# Fitting a minibinder to 2-dehydro-3-deoxygluconokinase

How do you cover a surface that mixes greasy side chains, charged groups and the backbone of a strand, when each asks for different chemistry? That is the problem posed by our site on bacterial 2-dehydro-3-deoxygluconokinase.

Here is the target: MEAIAAARAANVTVSIDLNYRAKLWSTEEAYRWMHQFVQQAQVLITTEEDANKVLRIAETDYALVARRLAETYPNLQVVAITLRENPLVWLNKWTAIAYASGKLYQTRTYEVEIVDRLGAGDAFAAGLIHGLLENDVQKGLDWGVAISALKHSIPGDFAWVTATEVEGLLSSPQLRISR

And here is our starting binder, 63 residues long: MSLEIEQNALIWFFDDRDYTDEEWEKMFDIMLKVRDMRREGTLDIEEIRREAGGLVTINPANF

Every structure and binding outcome you will meet is computed, and none is measured. Each design is built on the current lead and compared with it.

## F14L

We begin in a binder loop, where F14 rests against target M34 and F37. Swapping in leucine gives a variant predicted to bind less tightly. No reliable placement emerges, but leucine may be too small to replace the ring. We keep F14.

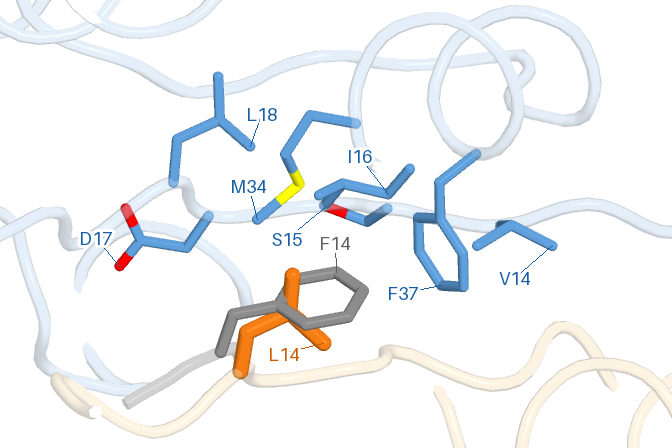
F14L near target M34 and F37, with the old side chain gray, the new one orange and target residues blue. Dashes in these pictures mark polar contacts in a single prediction; the text goes by what most predictions agree on, which may be fewer bonds.

## F13K

Next door, on the binder's second strand, F13 touches target S15, G121 and D122. With lysine here, the binder appears better at binding in the model. K13 forms salt bridges with target D17 and D122, and these acids probably prefer a polar neighbor to a greasy ring. This becomes the current lead.

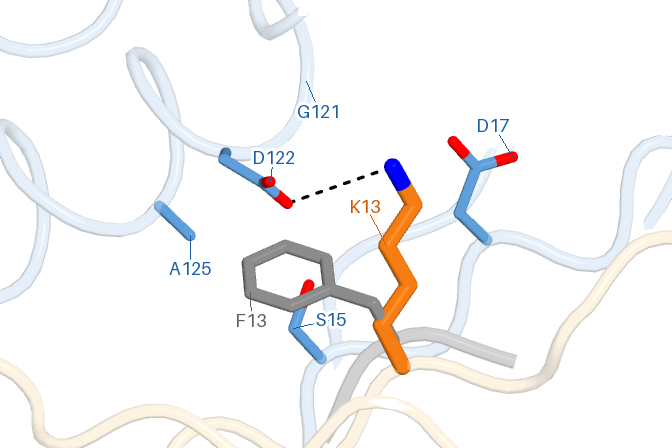
F13K with target S15, D17 and D122.

## A9F and W12A

On the same strand, A9 only grazes target N11, T13 and I129. W12 leans on target V14 and F37 and pairs its backbone with S15. We make the first phenylalanine and the second alanine.

The predicted effect is favorable. The binder shifts: F9 settles against the target's hydrophobic I129, L132 and L133, while A12 pairs with target T13 and S15. Filling that patch and shedding bulk could both help, so neither swap gets sole credit. We carry both forward.

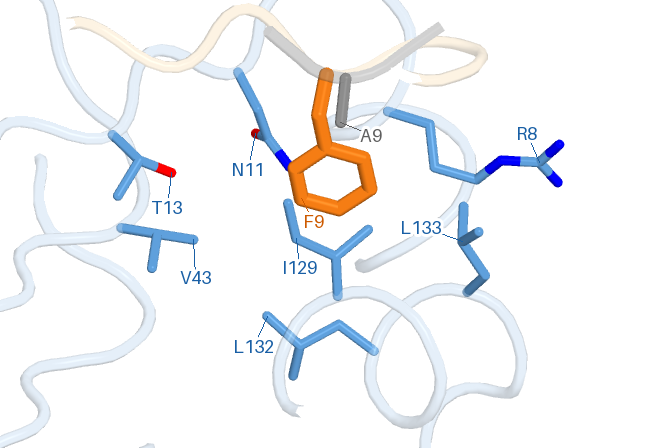
A9F with target I129, L132 and L133.

## M27F

In the binder's first helix, M27 just brushes target F37. Putting phenylalanine there greatly loosens the predicted grip. The new ring does contact F37, so the contacts leave the loss unexplained. M27 stays.

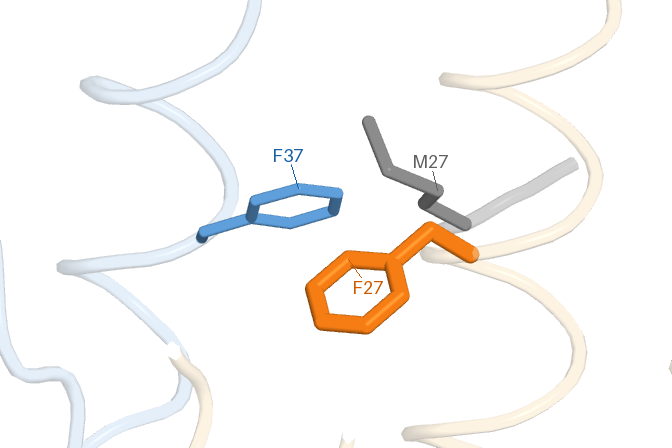
M27F beside target F37.

## F28W

Its neighbor F28 lies along a target helix, against W33, Q36, F37 and Q40. The tryptophan variant is predicted to bind far less tightly, with no dependable bound arrangement. Perhaps the larger ring overfills a snug space. We retain F28.

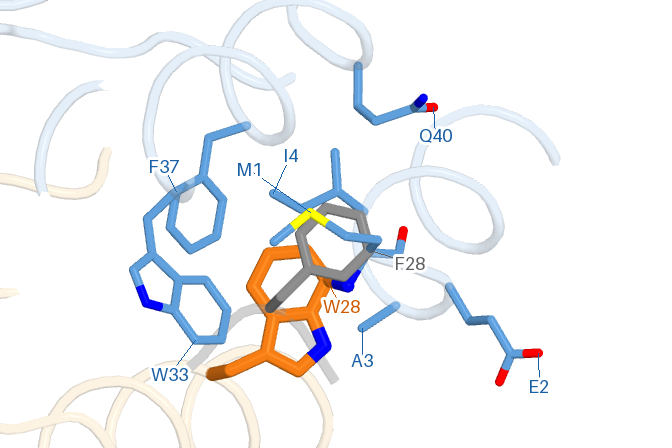
F28W with target W33, F37 and Q40.

## A12D

Back on the strand, binder A12 makes backbone hydrogen bonds with target T13 and S15. Aspartate here appears to leave the binder much worse at binding, and the model cannot place it with confidence. A charge may be costly where paired strands exclude water. Alanine remains.

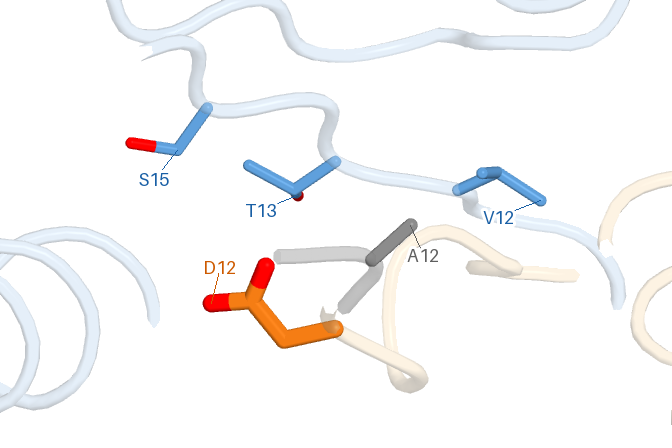
A12D laid onto the earlier design's pose, with target T13 and S15.

## K13L and D18N

Binder K13 now has a salt bridge with target D122, while D18, in a loop, has no lasting contact. We change them to leucine and asparagine.

The computed effect is strongly unfavorable, and the complex is uncertain. A greasy side chain beside the target's acid is a plausible cause, though D18N may contribute. We take neither.

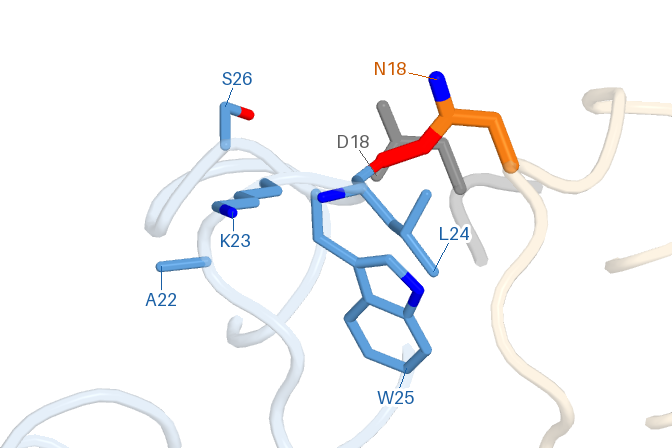
D18N near target K23, L24 and W25.

## D16W

In that binder loop, D16 sits against target N19. Introducing tryptophan sharply weakens the modelled hold, and no trustworthy arrangement results. The spot may need something smaller or more polar. The current lead stands.

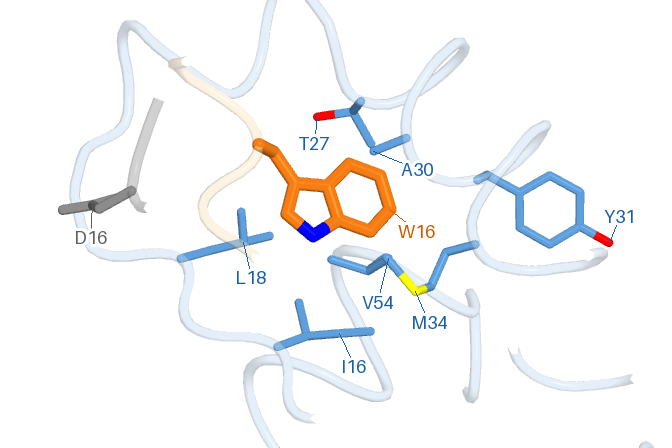
D16W laid onto the earlier design's pose, with target I16, L18 and M34.

## D16L

Now take the same aspartate, beside target N19, and make it leucine. This variant is predicted to bind much less tightly, again without a convincing placement. Two hydrophobes of different sizes fare alike, suggesting that aspartate's charge or its influence on loop shape matters. We keep D16.

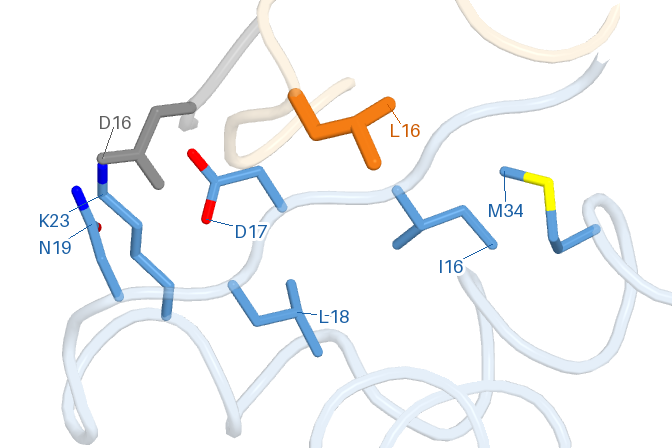
D16L laid onto the earlier design's pose, with target D17, N19 and K23.

## R38M

Further along the binder's first helix, R38 has no consistent partner on the target. With methionine here, the binder appears far better at binding in the model.

M38 reaches target V12, so the likely benefit is an uncharged, flexible chain meeting a hydrophobic partner. Elsewhere, binder N8 gains hydrogen bonds to target N11 and T13, which may add to the effect. This is now the current lead.

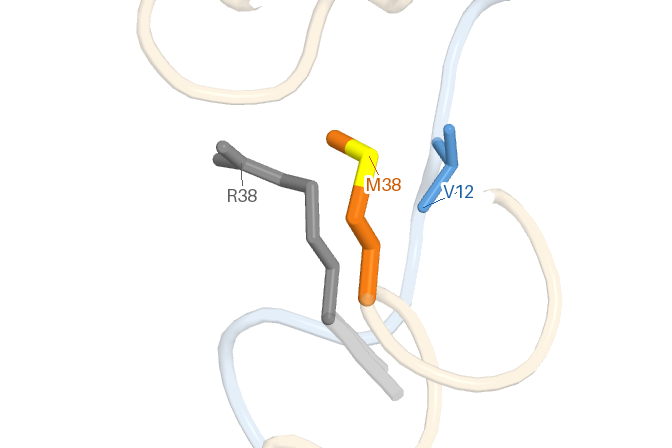
R38M beside target V12.

## L10M

Binder L10 pairs its backbone with target T13 and S15. Changing it to methionine is predicted to be about neutral. M10 keeps that pairing and adds contact with target V14, while other contacts come and go. The backbone probably does the main work here, and we stay with leucine.

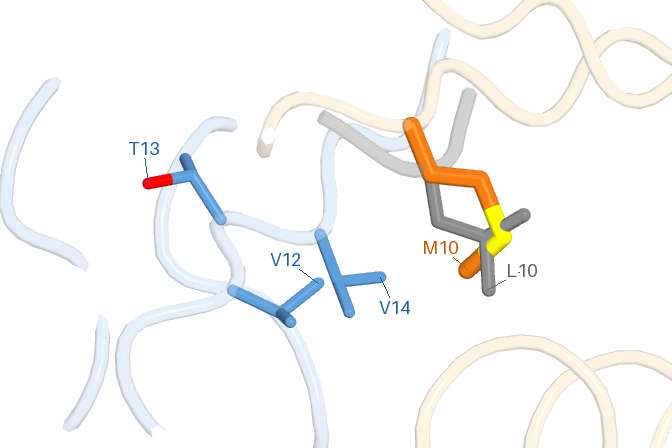
L10M with target T13 and V14.

## N8G

Just before that strand, binder N8 hydrogen-bonds to the backbone of target N11 and pairs its own backbone with T13. Trimming it to glycine leaves the predicted grip essentially unchanged. The T13 pairing survives and the N11 bond goes, so that bond seems dispensable. The current lead keeps N8.

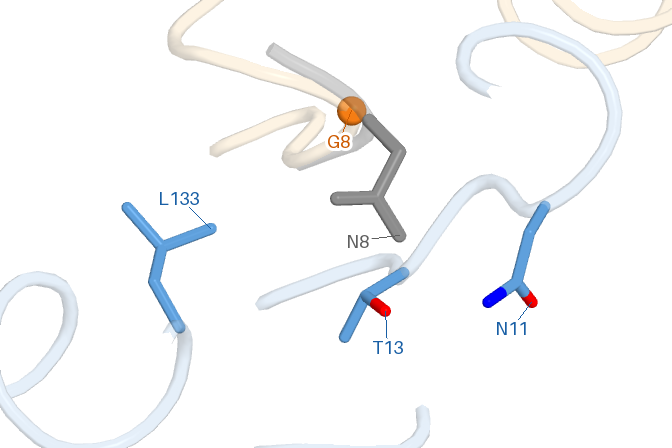
N8G with target N11 and T13.

## F14M

Binder F14 now nestles among target R21, W25, M34 and F37, with a backbone hydrogen bond to R21. The methionine variant is predicted to bind far less tightly, and its position is uncertain. Like leucine, methionine is greasy but not flat, so this aromatic pocket seems to want a ring. F14 stays.

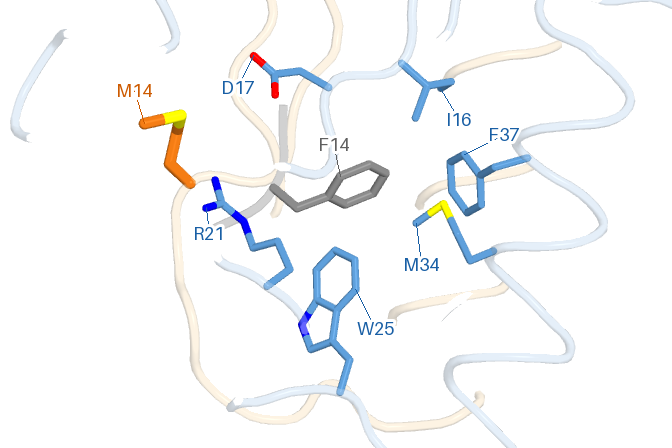
F14M laid onto the earlier design's pose, with target R21, W25, M34 and F37.

## E25R and F63A

Binder E25, in the first helix, lies against target W33, and F63, at the chain's end, has no regular contact. With arginine and alanine in their places, the binder appears no better or worse at binding in the model. R25 still meets W33, perhaps because either long side chain can lie along the ring, and A63 remains unengaged. We adopt neither.

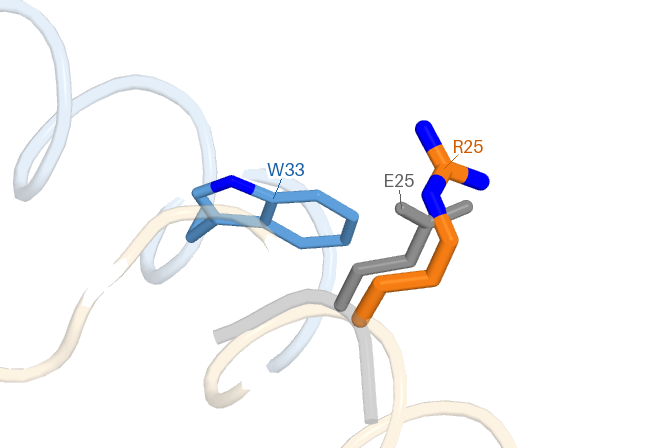
E25R beside target W33.

## K13S and D15S

Binder K13 holds its salt bridge with target D122, and D15, in the loop, skims target R21 and W25. Both become serine.

The predicted effect is roughly neutral. S13 only brushes target D17, and S15 of the binder grazes target W25. The K13 salt bridge is gone, as is one between binder D16 and target R21. So the earlier gain from lysine may owe much to removing a hydrophobe, although the second swap could mask a cost. The current lead stands.

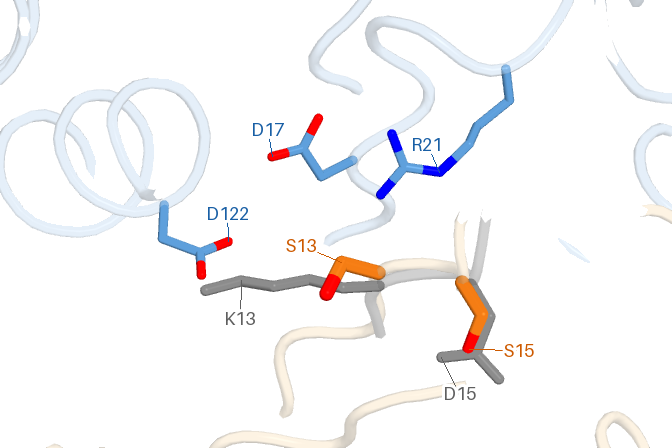
K13S and D15S with target D17, R21 and D122.

## A12E

Binder A12 now pairs its backbone with target S15 and D17. Installing glutamate badly loosens the computed grip, leaving no credible placement. The longer acid fares like aspartate, again suggesting that negative charge suits this strand position poorly. We keep alanine.

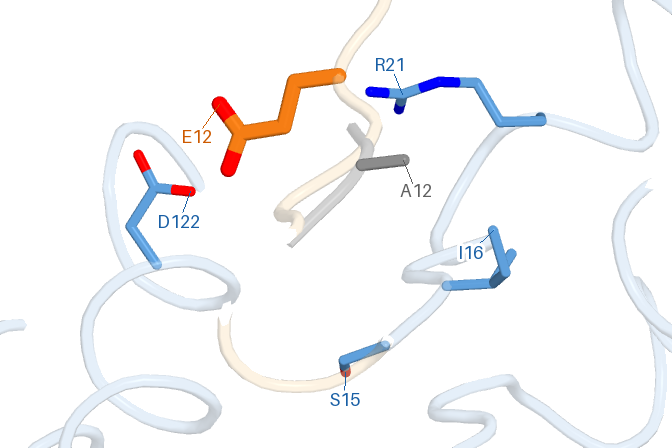
A12E laid onto the earlier design's pose, with target S15, R21 and D122.

## F14P

Binder F14 supplies both a ring against target W25, M34 and F37 and a backbone hydrogen bond to R21. The proline variant is predicted to bind far less tightly, with no assured position. Proline removes the aromatic ring and the backbone NH and constrains the loop, and any of these could hurt. F14 remains.

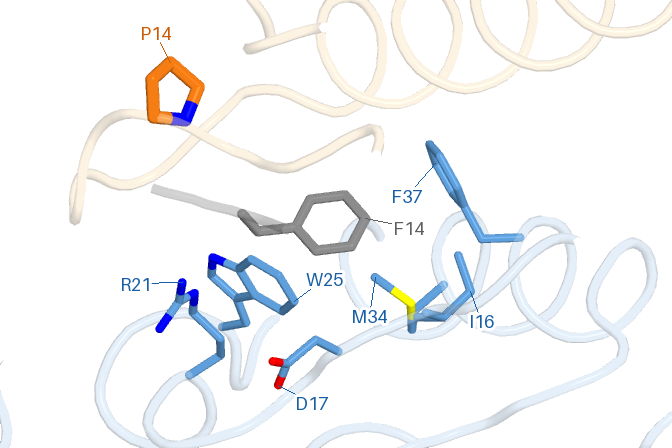
F14P laid onto the earlier design's pose, with target R21, W25, M34 and F37.

## What this target wants

The best design carries A9F, W12A, F13K and R38M. It is predicted to bind far better than the start, with a confidently modelled interface.

Its sequence is: MSLEIEQNFLIAKFDDRDYTDEEWEKMFDIMLKVRDMMREGTLDIEEIRREAGGLVTINPANF

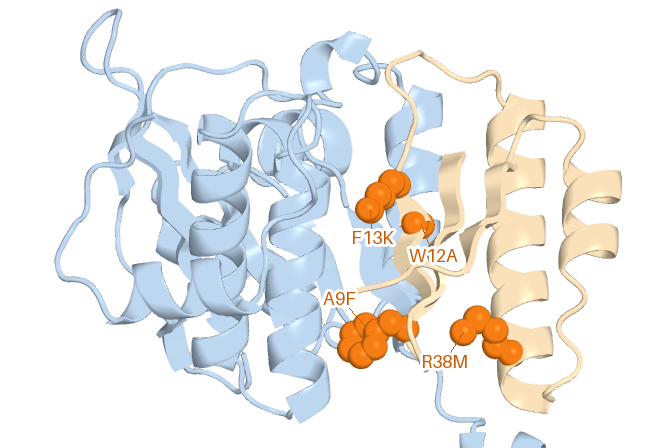
The whole final complex, with the target pale blue, the binder pale orange and side chains that differ from the start as orange spheres.

The predictions favor a binder strand that pairs, through positions 8, 10 and 12, with the target's backbone at T13, S15 and D17. Around it, they favor phenylalanines at binder 14, against target W25, M34 and F37, and at 28, against target W33 and F37. Binder W24 shares that surface, though it goes untested. Methionine suits binder 38, beside target V12. Phenylalanine at 9, on target I129, L132 and L133, is favored together with alanine at 12.

Binder 13, near the target's acids, seems to need polarity more than a salt bridge, and 16 does best as aspartate. Positions 8, 10, 25 and 63 tolerate the swaps tried. The predictions argue against acids at 12, hydrophobes at 13 or 16, losing the aromatic ring at 14, and added bulk at 27 or 28.